Nanobody substitutions against an archaeal PIN domain-containing protein

The target is a PIN domain-containing protein from Archaea: MEEILYDTNILIDLLKQNTENIKGYTTALNIVEYPKILKIKQLNIIYPTPRDYKTAITISKNLYKKGKPVPAIDIITAAIAINRKLTLLTKNIHFKYIKEVEEKLQLKLIKHSFSIKPS

The starting nanobody, numbered sequentially along its chain: QVQLQESGGGLVQAGGSLRLSCAVSGSGFLIPTRDWYRQAPGKQRELVASLNLDGNTNYADSVKGRFTITRDNAKNTVYLQMNSLKPEDTAVYYCHALAVSLTRPLSDEDYWGQGTQVTVSS

Every structure and binding outcome here is a computed prediction, with nothing measured.

With Val100Leu in CDR3, the binder is predicted to hold the target about as firmly as before. Valine packs against target Ile110, and the longer leucine also reaches target Leu89. The added hydrophobic contact brings no evident benefit, so the starting sequence remains the working design.

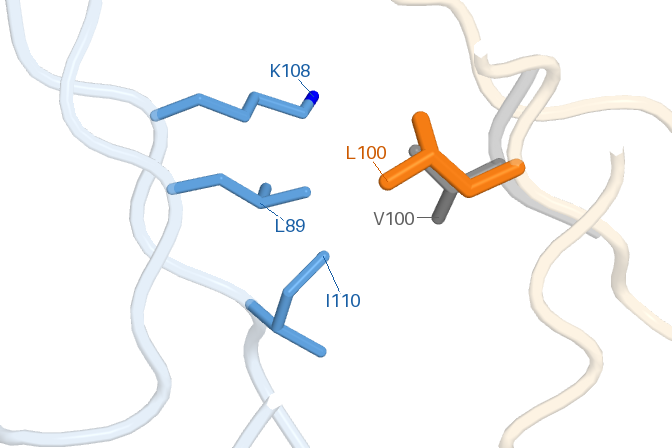
Val100Leu beside target Leu89, Lys108 and Ile110, with the old side chain gray, the new one orange and target residues blue. Throughout, dashed lines are the polar contacts of just the one model drawn; the text follows the consensus of the predictions, so the two can differ.

Asn52Asp in CDR2 leaves the predicted hold essentially as it was. Asparagine only grazes target His112, whereas aspartate packs against it and forms a hydrogen bond. Binder Asp54 also gains a salt bridge to target Lys16. These contacts look favorable but do not move the outcome, and the substitution is not kept.

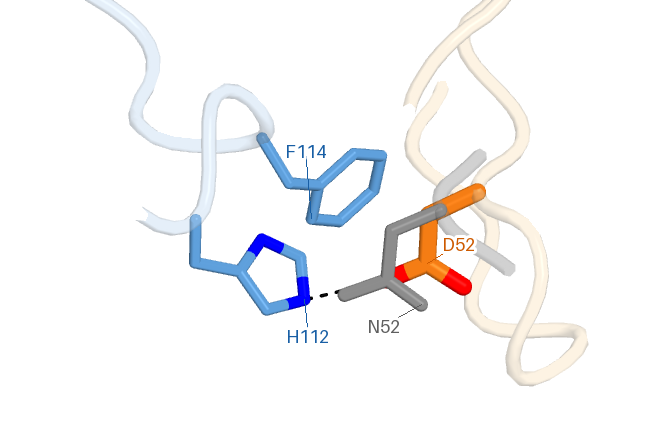
Asn52Asp with target His112 and Phe114.

For Asn52Gly in CDR2 with Leu102Ile in CDR3, predicted binding is sharply down. Glycine removes the side chain near target His112, and isoleucine brings an earlier branch point to a position that packs on target Tyr6 and Ile22. The model finds no reliable binding pose, and either substitution could be responsible.

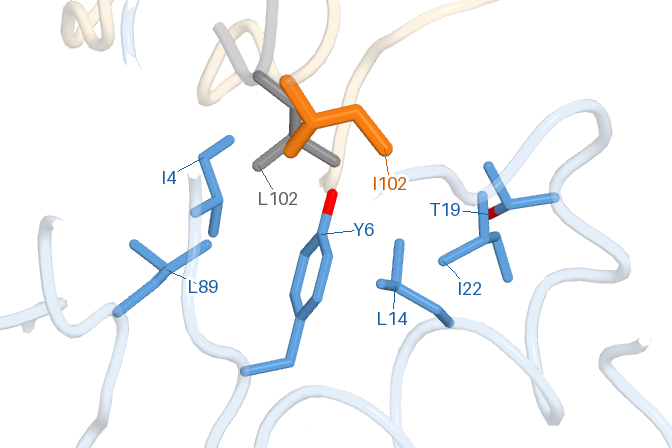
Leu102Ile with nearby target residues, including Tyr6, Leu14 and Ile22.

In terms of predicted binding, Ser50Asn in CDR2 with Asp108Val in CDR3 is a large step backward. The small serine rests against target Phe114, where asparagine may be crowded. Valine cannot replace the salt bridge from binder Asp108 to target Lys108. With no dependable pose, both explanations remain inferences.

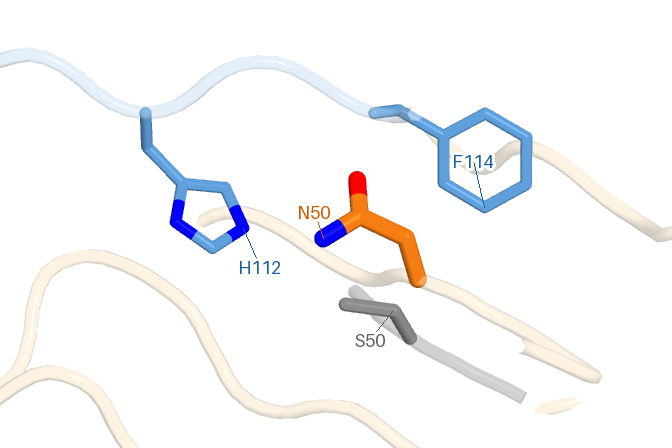
Ser50Asn with target His112 and Phe114.

With Leu51Thr in CDR2 and Leu102Pro and Asp108Glu in CDR3, the binder is expected to hold the target far less firmly. Leu51 only brushes target Phe114, and glutamate retains the charge that pairs with target Lys108. Proline, which restricts the backbone and shortens the side chain facing target Tyr6 and Ile22, is a plausible cause. It is not tested alone, however, and the complex cannot be modelled with confidence.

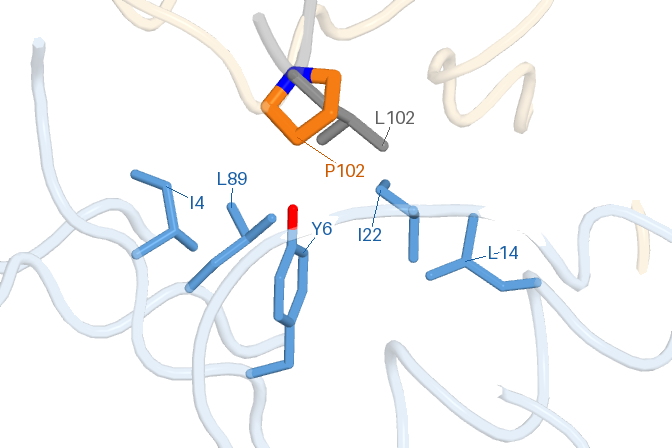
Leu102Pro with nearby target residues, including Tyr6, Leu14 and Ile22.

Asn52Tyr and Asn56Ile in CDR2, with Leu106Lys in CDR3, leave the predicted hold about where it was. Tyr52 hydrogen-bonds to the backbone of target Ser113, while position 56 loses its contact with target Phe114. Lys106 trades leucine's packing on target Glu2, Ile4, Thr87 and Lys108 for a salt bridge to Glu2.

The pose also shifts. Binder Pro105 takes up packing on target Ile4 and Lys108, and binder Glu109 pairs with that lysine, while binder Pro32, Ser50 and Leu53 lose contacts. Gains and losses seem to cancel, and the working design is unchanged.

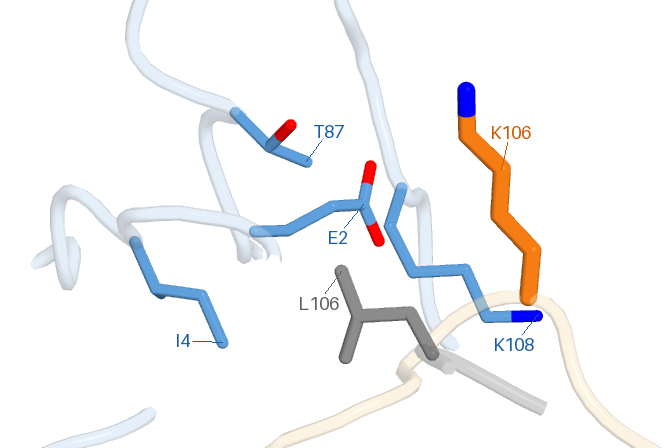
Leu106Lys with target Glu2, Ile4, Thr87 and Lys108.

For Asn52Asp and Asn58Gly in CDR2 with Asp110Val in CDR3, predicted binding is up. Asp52 again packs on and hydrogen-bonds to target His112. Glycine gives up most of asparagine's contact with target Phe114, and binder position 110 has no lasting target contact with either residue. Since Asn52Asp alone is neutral, the gain probably needs at least one of the other substitutions, though the contacts do not show why. All three enter the working design.

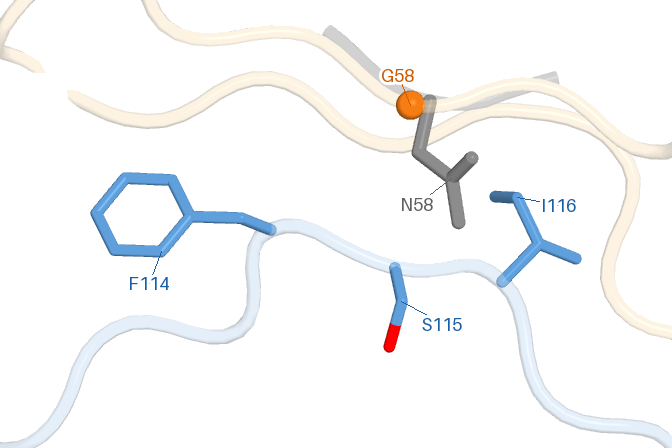
Asn58Gly with target Phe114, Ser115 and Ile116.

In terms of predicted binding, Leu30Pro in CDR1 with Asp52Arg in CDR2 falls far behind the working design, and no convincing pose emerges. Leu30 packs against target Ile10, Asp13 and Leu14, a helical surface that proline would probably cover poorly. Arginine puts a long, positive side chain where aspartate bonds to target His112. The two effects cannot be separated.

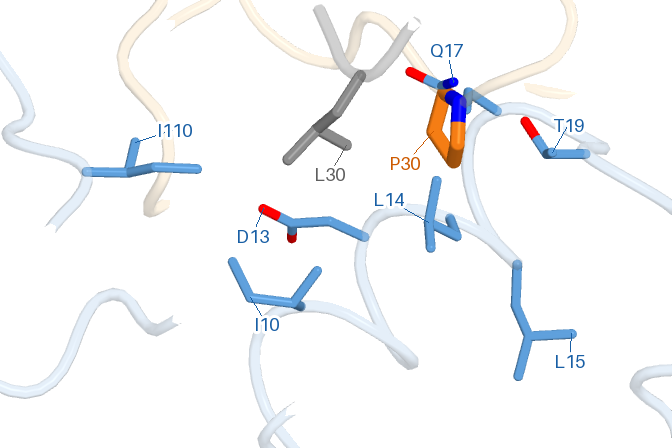
Leu30Pro, laid onto the earlier design's pose, with target residues including Ile10, Asp13 and Leu14.

With Pro105Gln in CDR3, the binder is predicted to hold the target more firmly. Proline packs on target Glu2 and Ile4, while glutamine only skims Glu2. Neighboring binder Leu106 stops packing on Glu2 but gains target Leu89 and a backbone hydrogen bond with target Lys108. Releasing proline's backbone constraint may let Leu106 settle better against the target's strands. Gln105 is carried forward.

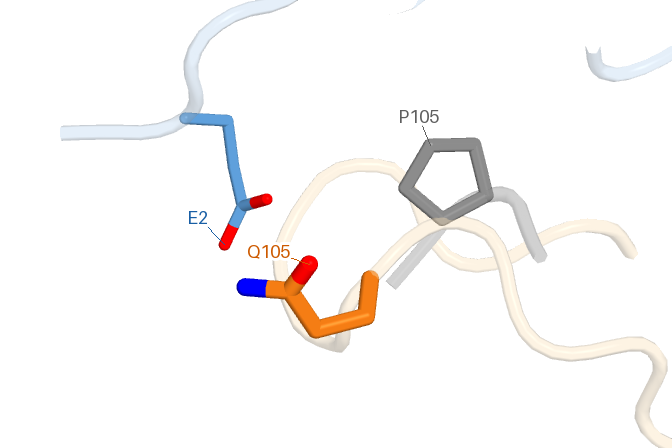
Pro105Gln near target Glu2, with the old binder laid onto the new pose.

Leu53Ile and Gly58Asp in CDR2, with Gln105Thr in CDR3, leave the predicted hold much looser than in the working design. Ile53 still touches target Asp13 and Lys16, but lacks leucine's packing on Gln17 and its backbone hydrogen bond with Lys16. Asp58 packs on target Ile116, and Thr105 stays peripheral. Binder Asp52 also loses target His112, and binder Asn76 loses its hydrogen bond to target Gln17. This suggests a disturbed fit around CDR2, without singling out one substitution.

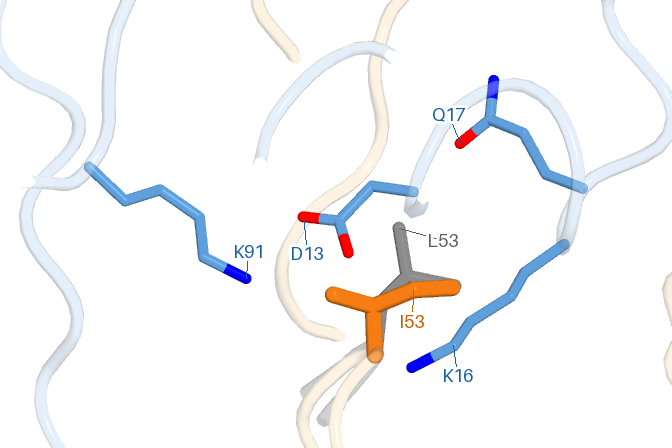
Leu53Ile with target Asp13, Lys16, Gln17 and Lys91.

For Leu102Phe in CDR3, predicted binding is steeply down. Leucine in the working design packs on target Leu14, and phenylalanine reaches both Leu14 and Ile22. However, binder Leu106 switches its backbone hydrogen bond from target Lys108 to Glu2, and binder Asp52 loses target His112. The ring may fit only by displacing the binder, which would make its extra contact costly.

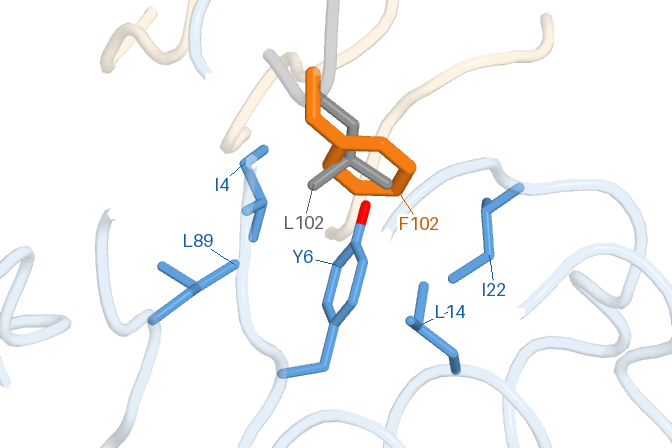
Leu102Phe with target Ile4, Tyr6, Leu14, Ile22 and Leu89.

In terms of predicted binding, Leu106Tyr in CDR3 is a step backward from the working design. Leucine packs on target Ile4, Thr87, Leu89 and Lys108, whereas tyrosine makes no consistent contact, perhaps because its ring does not fit there. Binder Ser101 picks up a backbone hydrogen bond with target Lys108, but binder Pro32 loses target Ile110.

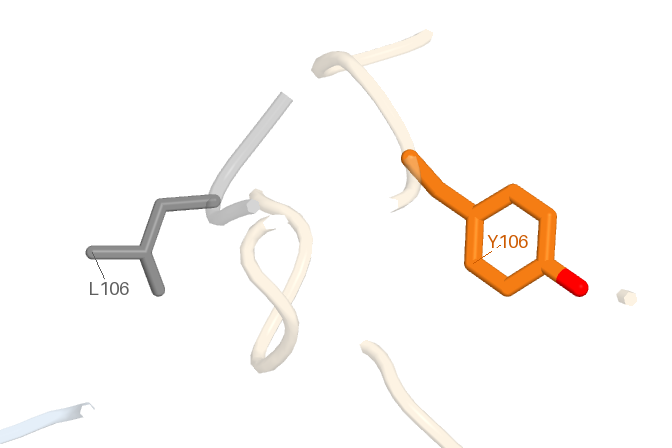
Leu106Tyr, with the old binder laid onto the new pose and no target residue close enough to be drawn.

With Leu102Ile, Thr103Asn and Leu106Ile, all in CDR3, the binder is expected to hold the target much less firmly. Ile102 keeps the contact with target Leu14, and position 103 remains marginal. Ile106 packs on target Glu2 in place of Leu89, and its backbone hydrogen bond moves from target Lys108 to Glu2. This resembles the arrangement before Pro105Gln and suggests that side-chain shape matters, although no substitution is isolated.

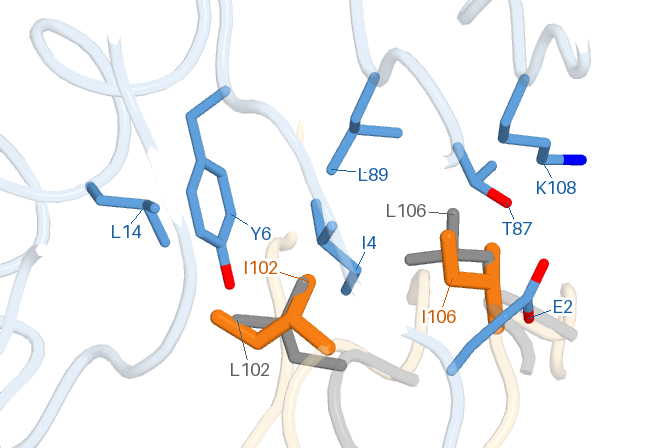
Leu106Ile and Leu102Ile with target residues including Glu2, Ile4, Leu14, Leu89 and Lys108.

Arg34Thr in CDR1 with Gln105Gly in CDR3 leaves the predicted hold tighter than in the working design. Position 34 has no stable target contact before or after, and glycine, like glutamine, only grazes target Glu2. Binder Val100 even loses its packing on target Ile110. The contacts do not explain the gain, and both substitutions are carried forward.

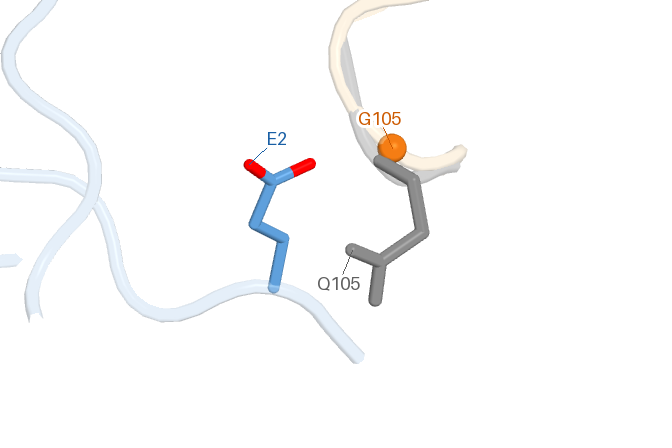
Gln105Gly near target Glu2.

For Leu30Gly in CDR1 with Leu106Ile in CDR3, predicted binding is far down, with no trustworthy pose. Glycine removes the side chain covering target Ile10 and Leu14, while isoleucine reshapes the one lying on target Ile4, Thr87, Leu89 and Lys108. Either change, or both, could account for the loss.

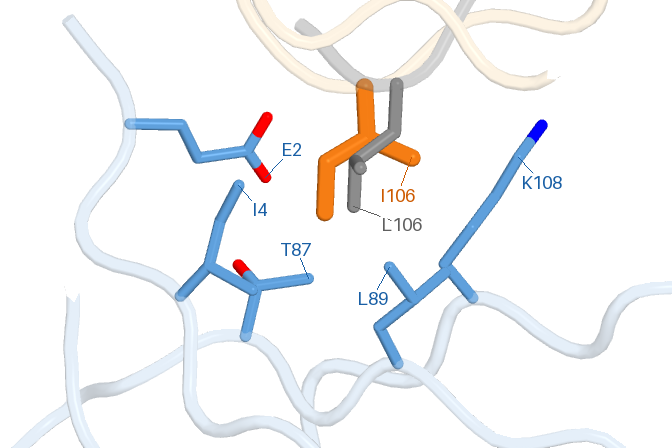
Leu106Ile with target Glu2, Ile4, Thr87, Leu89 and Lys108.

The best design carries Arg34Thr, Asn52Asp, Asn58Gly, Pro105Gly and Asp110Val relative to the start. It is predicted to bind far better, with a confidently modelled interface: QVQLQESGGGLVQAGGSLRLSCAVSGSGFLIPTTDWYRQAPGKQRELVASLDLDGNTGYADSVKGRFTITRDNAKNTVYLQMNSLKPEDTAVYYCHALAVSLTRGLSDEVYWGQGTQVTVSS

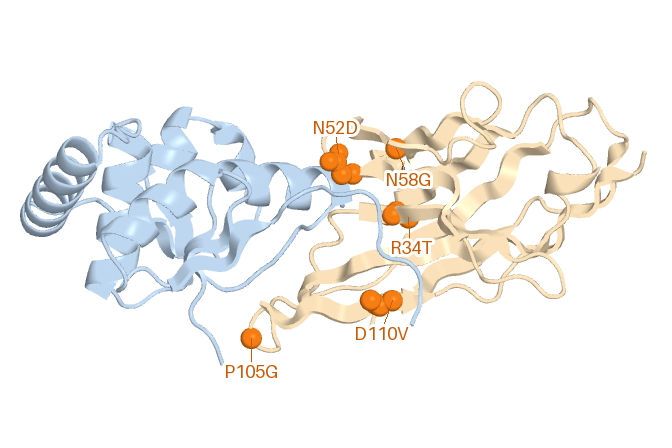
The final complex, with the target pale blue, the binder pale orange and side chains that differ from the start as orange spheres.

The predictions favor leucines at four binder positions. Leu30 covers target Ile10 and Leu14, Leu53 lies along target Asp13, Lys16 and Gln17, Leu102 meets target Tyr6, Leu14 and Ile22, and Leu106 sits on the strands around target Ile4 and Leu89. Aromatic replacements at 102 and 106 each weaken predicted binding on their own. Designs with isoleucine, proline or glycine in place of these leucines also fare poorly, though always alongside other changes. Lysine at 106 is tolerated in one combination with a shifted pose.

Around this core, the favored design keeps a small Ser50 against target Phe114 and acidic side chains at binder positions 52, 54 and 108, facing target His112, Lys91 and Lys108 respectively. The CDR1 backbone and framework Asn73 and Asn76 add hydrogen bonds around target Gln17 and Asn18. At binder position 105, the predictions favor glutamine or glycine over proline, apparently to let Leu106 seat well. They give little reason to enlarge a side chain simply to add contacts.